Reading a minibinder's interface with a Chroococcidiopsis mobilization protein

Target sequence: MKIEKQKKNNRVTVRFNDRDYTEVKKKAKKSNTTVAEYIERSALRRELPTPPTINQVLVYQNLGKARELTFTIRNTCKLYGDRTVPTTEIMSLLEAMENHIQAAGMEAYGLGKIRTNIETATKNKEEVA

Starting binder sequence: MKSTTRKKLEKLLREVEENYDDDDDSEAYKEVIKFIKKILKSDLTISEAIKEMVDLIIDQFINDYDVSTDPVKILIQVVKIALDN

The predicted pose of the binder on its target:
Amino acid sequence: MKIEKQKKNNRVTVRFNDRDYTEVKKKAKKSNTTVAEYIERSALRRELPTPPTINQVLVYQNLGKARELTFTIRNTCKLYGDRTVPTTEIMSLLEAMENHIQAAGMEAYGLGKIRTNIETATKNKEEVA
Amino acid sequence: MKSTTRKKLEKLLREVEENYDDDDDSEAYKEVIKFIKKILKSDLTISEAIKEMVDLIIDQFINDYDVSTDPVKILIQVVKIALDN
């Protein structure tokens, strides 16, 4: 094989909106590469992920478990009647519910579902306030 | 209620109100906002708050598994903050 100062004989045109192009330029600068070199390296090193699959069985199992815990809390409160409820036990049940609801959300919303940018928006709003 | 607990609940209320979409099927979020406000007004004992949270969550779970779980997570957070009082 001959070495001819880079046999790059194929040209592809890609277009970015202004926001995305600014981000690509920033990443290329961090890597001490040109934008073109950055794009080439990224494409060669990267495999596109397969589309996420929603596992409806796992969603329903986790929501079912969270539902069971909700009834457990209700029954616990009934056992105490007018007395002060057991704070430590209730907190433990709430944490278990939260874990199951989070697991169900991870399965239902997958990586392909639109998520809200609440965390990002909160940070920007704190800067303005 | 403790000052730190009040501050946590007020922050959570602001976050819910800012992200609440009135054009959506958002009765669940309206109930969450109402619930937080009741606790901030000291209208509920902790036992009453737990019972109301349970009733709200059961209504959402029993009636529709396809409903967003975000209101349920917020209800849990509210009660956890109140219990840490």

The site on this mobilization protein is mostly helical. The binder's third helix lies along target Thr70, Ile73, Arg74 and Cys77, and its fourth along target Ile90, Met91, Leu94, Met97, Glu98 and Ile101. All structures and binding outcomes here are computed by a model, and none is measured. Each step starts from, and is compared with, the best design so far. Changed residues always belong to the binder, and the residues they touch to the target.

We begin with Ser47→Tyr/Ile58→Asp. Ser47 grazes the target loop around Val85, while Ile58 rests against Thr70, Phe71 and Arg74. Is the pair expected to enhance or reduce affinity?

Prediction: Enhance it greatly, and both changes are kept. Tyr47 reaches Cys77 and Asp82, Asp58 forms salt bridges with Arg67 and Arg74, and binder Asp55 also pairs with Arg74. A larger ring and an acid facing arginines are both plausible contributors.

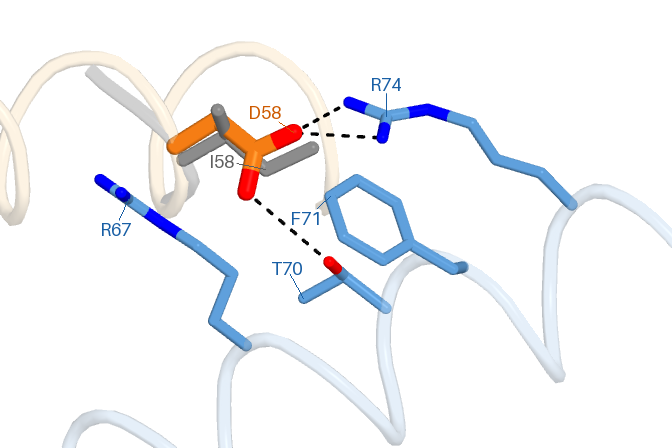
Ile58→Asp beside target Arg67, Thr70, Phe71 and Arg74, with the old side chain gray, the new one orange and target residues blue. Here and below, any dashes link polar atoms that lie close in one sampled model; some don't hold up in repeat predictions, and the text doesn't count them.

Phe61 has no steady target contact. Is the Phe61→Ile variant a stronger binder?

Prediction: No, about equivalent, so Phe61 stays. Ile61 leans on Arg67, but binder Asp58 loses its salt bridge to Arg74, perhaps cancelling any gain.

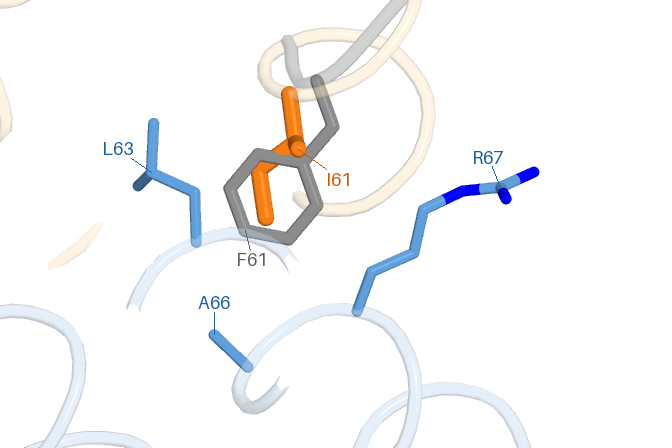
Phe61→Ile with target Leu63, Ala66 and Arg67.

Lys51 also lacks a lasting partner. Is Lys51→Leu favourable or unfavourable for binding?

Prediction: Favourable, and it is carried forward. Leu51 settles against Arg74. Arginine's stem offers a greasy surface, and leucine probably covers it while removing a positive charge near its tip.

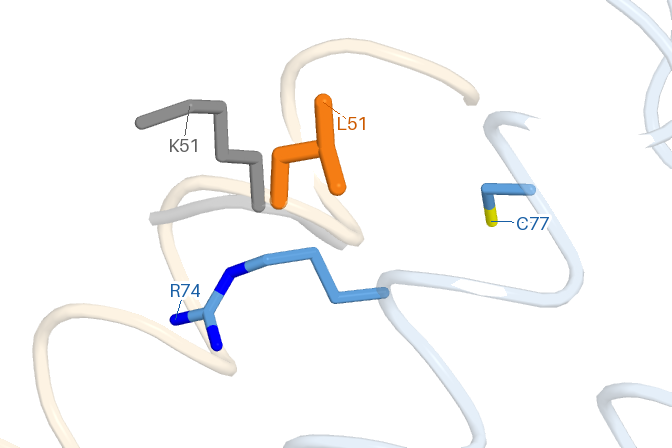
Lys51→Leu with target Arg74 and Cys77.

Lys80 lies on Met91 and Leu94 and makes a salt bridge with Glu98. What is Lys80→Glu likely to do to binding?

Prediction: Likely diminish it sharply, so Lys80 stays. Glu80 retains only Met91, the binder shifts, and its Ile57 and Lys73 lose contacts. Reversing the charge near Glu98 and giving up the Leu94 contact probably both hurt.

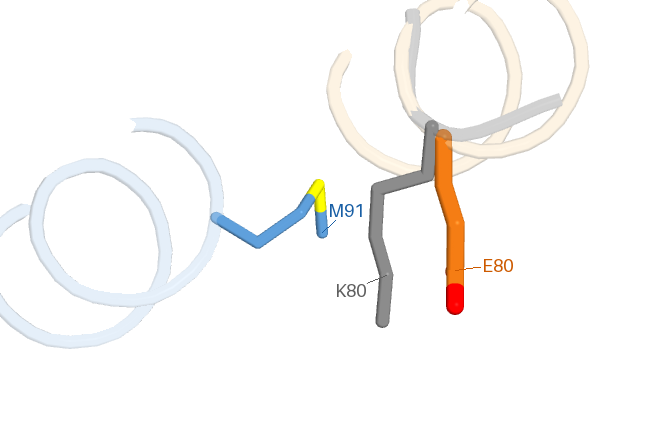
Lys80→Glu with target Met91.

Now take Ile46→His/Ile62→Leu/Asn63→Ser/Leu83→Met. Ile46 brushes Val85, Ile62 touches Leu63, Ala66 and Arg67, Asn63 hydrogen-bonds to Arg67, and Leu83 sits against Thr87, Ile90 and Met91. Which way does affinity shift?

Prediction: Steeply downward, and the set is dropped. His46 and Met83 keep the old partners, but Leu62 holds only Arg67, Ser63 loses the hydrogen bond, and binder Val79 leaves Leu94. These losses may add up, though no single change can be blamed.

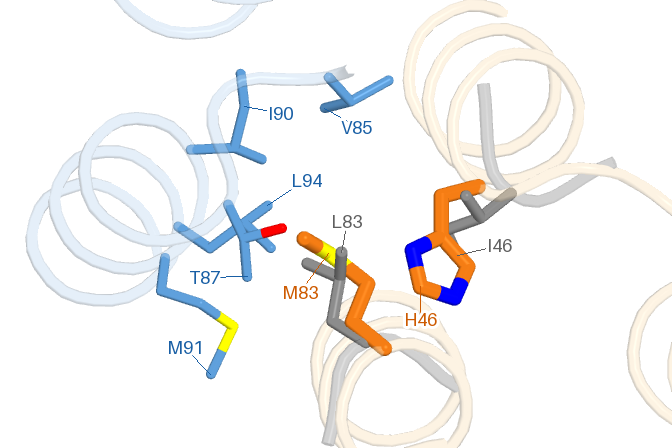
Leu83→Met and Ile46→His with target Val85, Thr87, Ile90, Met91 and Leu94.

Tyr65, in a binder loop, touches Tyr60 and Leu63. Is Tyr65→Leu expected to enhance or reduce affinity?

Prediction: Neither, so it is not adopted. Leu65 keeps Leu63 and lets go of Tyr60, suggesting that the latter contact contributes little.

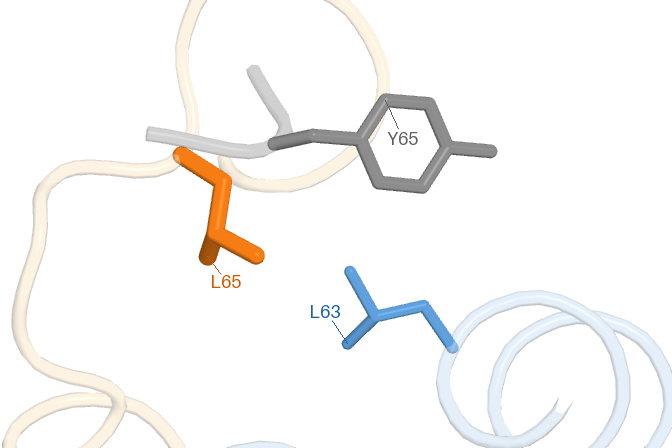
Tyr65→Leu with target Leu63.

Consider Ile46→Phe/Ile57→Thr/Asp58→Val/Lys80→Arg. Ile46 skims Val85, Ile57 covers Thr70 and Met97, Asp58 pairs with Arg67, and Lys80 spans Met91, Leu94 and Glu98. Is this variant a stronger binder?

Prediction: No, far weaker, and it is discarded. The model cannot place it reliably, so there are no new contacts to read. Making position 57 polar and removing an acid could both cost binding, and arginine's own effect at 80 remains unknown.

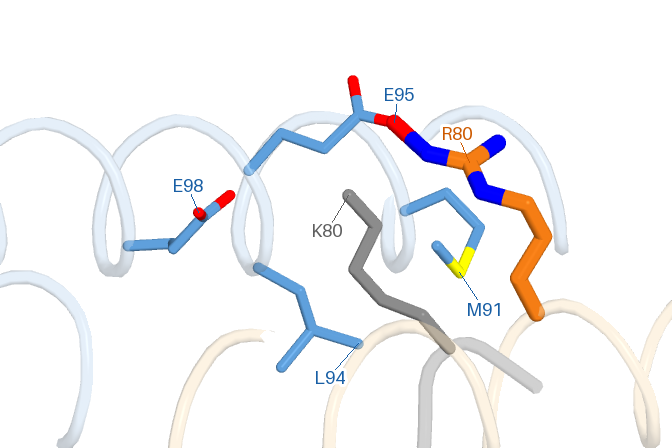
Lys80→Arg with target Met91, Leu94, Glu95 and Glu98.

In Tyr65→Phe/Asp66→Pro, the tyrosine starts against Tyr60 and Leu63, while the aspartate has no steady partner. Is the pair favourable or unfavourable?

Prediction: Neither; it looks neutral and is left behind. Phe65 touches Leu63 and Pro66 stays clear of the target. This loop seems to tolerate both losing a hydroxyl and gaining a rigid proline.

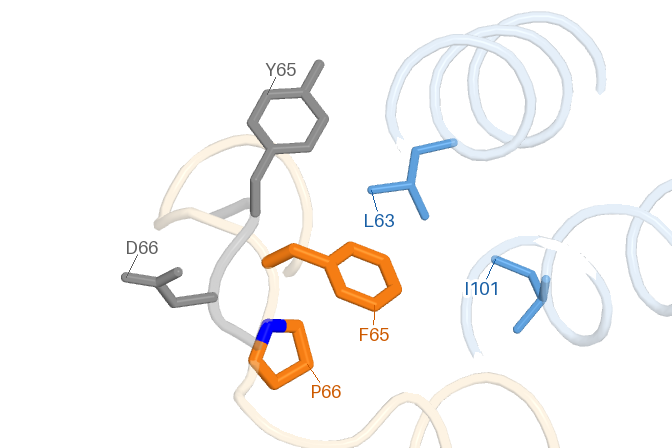
Tyr65→Phe and Asp66→Pro with target Leu63 and Ile101.

Next is Ile46→Val/Tyr47→Arg/Ile62→Met/Lys80→Asp. Ile46 grazes Val85, and Tyr47 lies on Cys77, Gly81, Asp82 and Val85. Ile62 meets Leu63, Ala66 and Arg67, and Lys80 meets Met91, Leu94 and Glu98. What is likely to happen to binding?

Prediction: It likely diminishes, so none is kept. Val46 still grazes Val85, Arg47 hydrogen-bonds to the backbone of Cys77 and Gly81, and Met62 trades Leu63 for Ile101. Asp80 holds only Met91, echoing Glu80, which makes it a reasonable suspect.

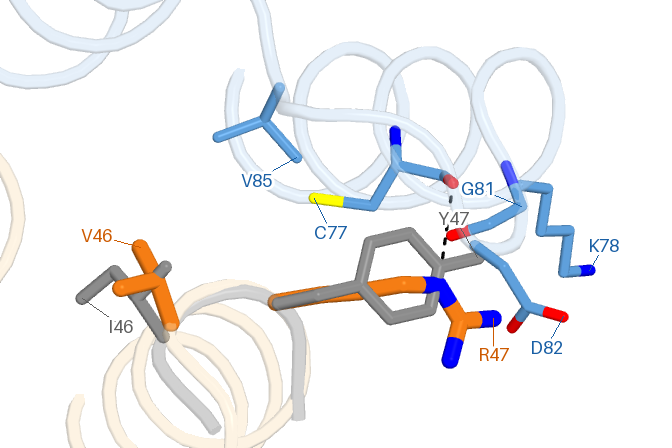
Tyr47→Arg and Ile46→Val with target Cys77, Lys78, Gly81, Asp82 and Val85.

Asn63→Glu/Lys80→His replaces Asn63's hydrogen bond to Arg67 and Lys80's contacts with Met91, Leu94 and Glu98. In which direction does affinity move?

Prediction: Far downward, and both are dropped. Glu63 gains a salt bridge to Arg67, yet His80 touches only Met91. Shorter and mostly uncharged, histidine probably cannot stand in for lysine's long chain and positive tip.

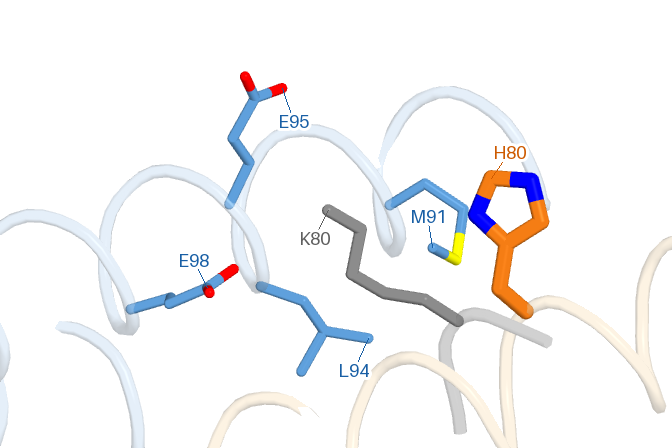
Lys80→His with target Met91, Leu94, Glu95 and Glu98.

Try Val54→Leu/Ile57→Val/Asn63→Phe/Tyr65→Trp. Val54 sits against Thr70, Ile73 and Arg74, and Ile57 against Thr70 and Met97. Asn63 bonds to Arg67, and Tyr65 touches Tyr60 and Leu63. Is the set expected to enhance or reduce affinity?

Prediction: Neither, so the best design so far stands. Leu54 keeps the same partners, Val57 only brushes Thr70, Phe63 loses contact, and Trp65 retains Leu63. Extra bulk at 54 may offset the trimming at 57, and Asn63's hydrogen bond looks dispensable.

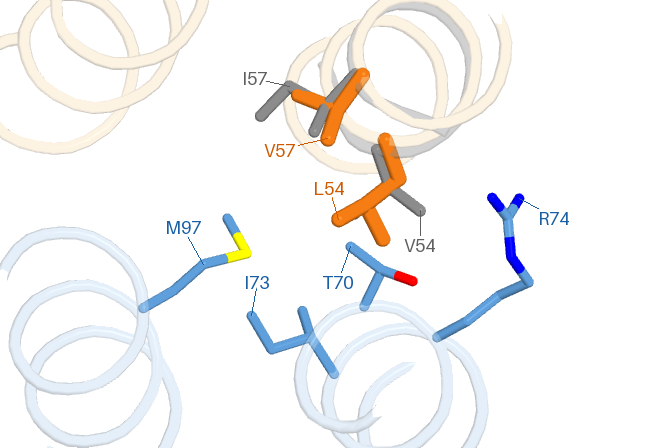
Val54→Leu and Ile57→Val with target Thr70, Ile73, Arg74 and Met97.

Now comes Ile46→Leu/Ile50→Val/Tyr65→Arg/Lys73→Val. Ile46 skims Val85, Ile50 touches Cys77 and Val85, and Tyr65 meets Tyr60 and Leu63. Lys73 rests on Ile101 and hydrogen-bonds to Gln102. Does this variant bind more strongly?

Prediction: No, about equally, and it is set aside. Leu46 closes on Val85 and Val50 trades Val85 for Ile90, while Arg65 and Val73 make little or no contact. Neither Tyr65 nor Lys73 appears essential.

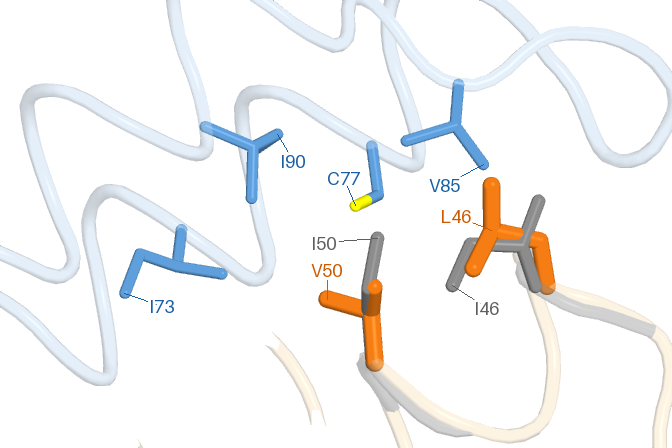
Ile50→Val and Ile46→Leu with target Ile73, Cys77, Val85 and Ile90.

Leu83 nestles against Thr87, Ile90 and Met91. Is Leu83→Ala favourable or unfavourable?

Prediction: Unfavourable, so leucine stays. Ala83 touches Pro86 instead, and the binder shifts, its Ile57 leaving Thr70 and its Lys73 leaving Ile101. A methyl group is probably too small to anchor this end of the helix.

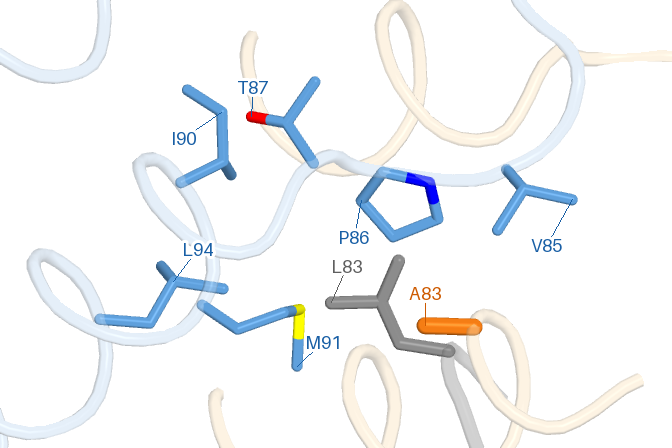
Leu83→Ala with target Val85, Pro86, Thr87, Ile90, Met91 and Leu94.

In Glu17→Lys/Tyr29→Trp/Ile62→Glu/Lys73→Leu, the first two residues have no steady target contact. Ile62 touches Leu63, Ala66 and Arg67, and Lys73 meets Ile101 and Gln102. What is the set likely to do to binding?

Prediction: Likely enhance it, and all four are carried forward. Glu62 forms a salt bridge with Arg67, Leu73 lies across Glu98, Ile101 and Gln102, and binder Glu48 pairs with target Arg83. Lys17 and Trp29 remain out of contact. Better charge matching and packing are plausible reasons, but the credit cannot be divided.

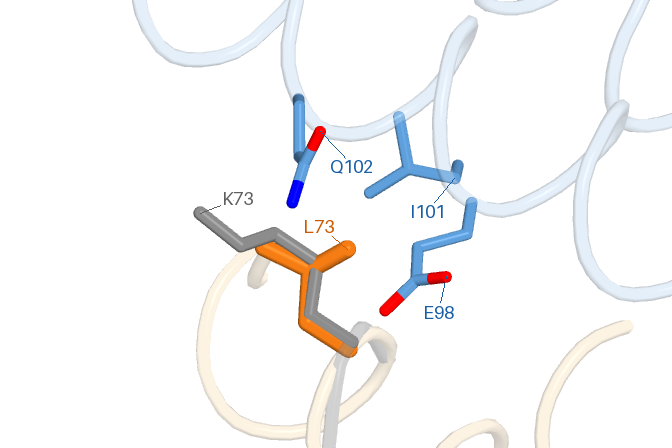
Lys73→Leu with target Glu98, Ile101 and Gln102.

Ile46 still only brushes Val85. Which way does Ile46→Val shift affinity?

Prediction: Neither direction, so Ile46 stays. The binder moves, but Val46 makes the same glancing contact, suggesting that the missing methyl group matters little.

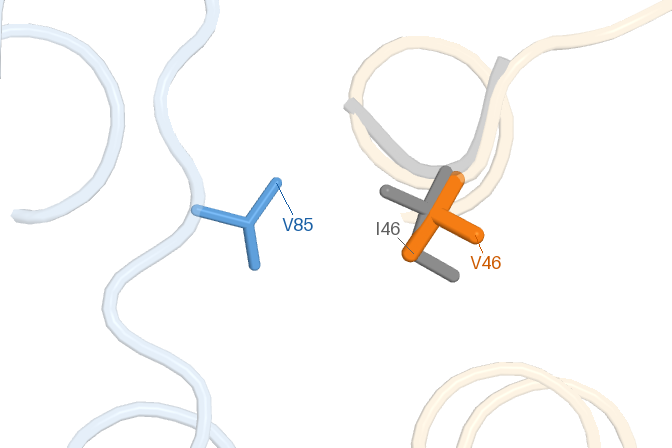
Ile46→Val with target Val85.

Consider Ser26→Asn/Asp55→Asn/Ile76→Phe/Val79→Thr. Ser26 has no steady partner, Asp55 pairs with Arg74, Ile76 contacts Leu94, Met97 and Glu98, and Val79 touches Leu94. Is this expected to enhance or reduce affinity?

Prediction: Reduce it greatly, and the set is discarded. No dependable binding arrangement emerges. A lost charge, a crowding ring and a polar group beside Leu94 are all possible causes.

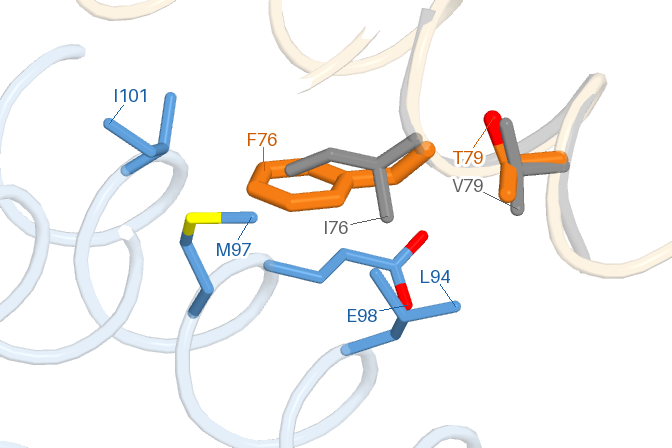
Ile76→Phe and Val79→Thr with target Leu94, Met97, Glu98 and Ile101.

For Tyr65→Phe/Asp84→Gln, the tyrosine now touches Tyr60 and the aspartate grazes Met91. Is the variant a stronger binder?

Prediction: No, equivalent, and it is not kept. Phe65 meets Leu63 and Gln84 rests on Met91, while binder Tyr47 and Glu48 lose target Arg83. Gains and losses may simply balance.

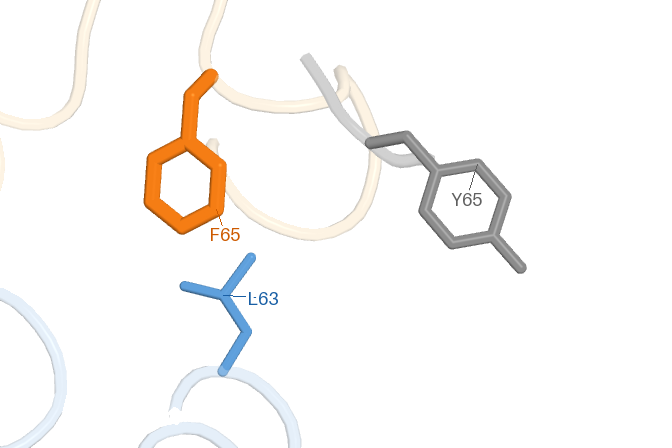
Tyr65→Phe with target Leu63.

Take Tyr47→Ser/Asp58→Gln/Asn63→Asp/Leu73→Lys. Tyr47 touches Cys77, Arg83 and Val85, and Asp58 bonds to Thr70 and Arg74. Asn63 now lacks a steady partner, and Leu73 covers Glu98, Ile101 and Gln102. Is the set favourable or unfavourable?

Prediction: Neither; it looks neutral and is not adopted. Ser47 makes only glancing contact, Asp63 stays unpaired, and Lys73 returns to Ile101 and Gln102. Gln58 hydrogen-bonds to Thr70 and Arg74 and touches Phe71, which may compensate. Evidently the earlier predicted gains need not rest on Tyr47, Leu73 or a charge at 58.

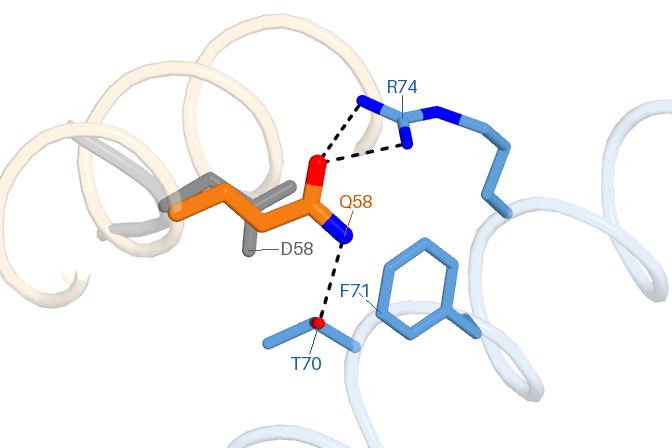
Asp58→Gln with target Thr70, Phe71 and Arg74.

The best design overall carries Glu17→Lys/Tyr29→Trp/Ser47→Tyr/Lys51→Leu/Ile58→Asp/Ile62→Glu/Lys73→Leu. It is predicted to bind far better than the start, with a confidently modelled interface.

Final binder sequence: MKSTTRKKLEKLLREVKENYDDDDDSEAWKEVIKFIKKILKSDLTIYEAILEMVDLIDDQFENDYDVSTDPVLILIQVVKIALDN

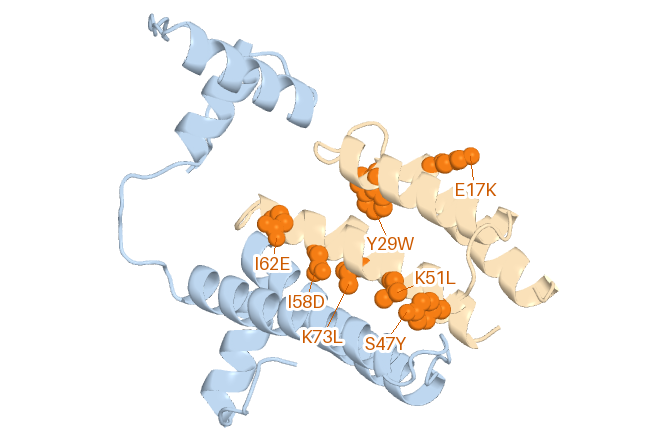
The whole final complex, with the target pale blue, the binder pale orange and side chains that differ from the start as orange spheres.

The predictions favor a nonpolar binder face with well-placed charges around it. Single changes give the clearest support for Lys80, reaching across target Leu94 to Glu98, Leu83 against target Thr87, Ile90 and Met91, and Leu51 on target Arg74. Medium aliphatic side chains at binder positions 50, 54, 57, 76 and 79 fill out the core. Target Arg67 and Arg74 appear to suit acids at binder 55, 58 and 62, although glutamine may serve at 58. Binder Tyr47 and Leu73 add packing but look replaceable, and position 65 accepts varied side chains.

The predictions argue against an acid at binder position 80 or alanine at 83. Less certainly, since these come with other changes, they discourage histidine at 80, an aromatic ring at 76 and polar side chains at 57 or 79.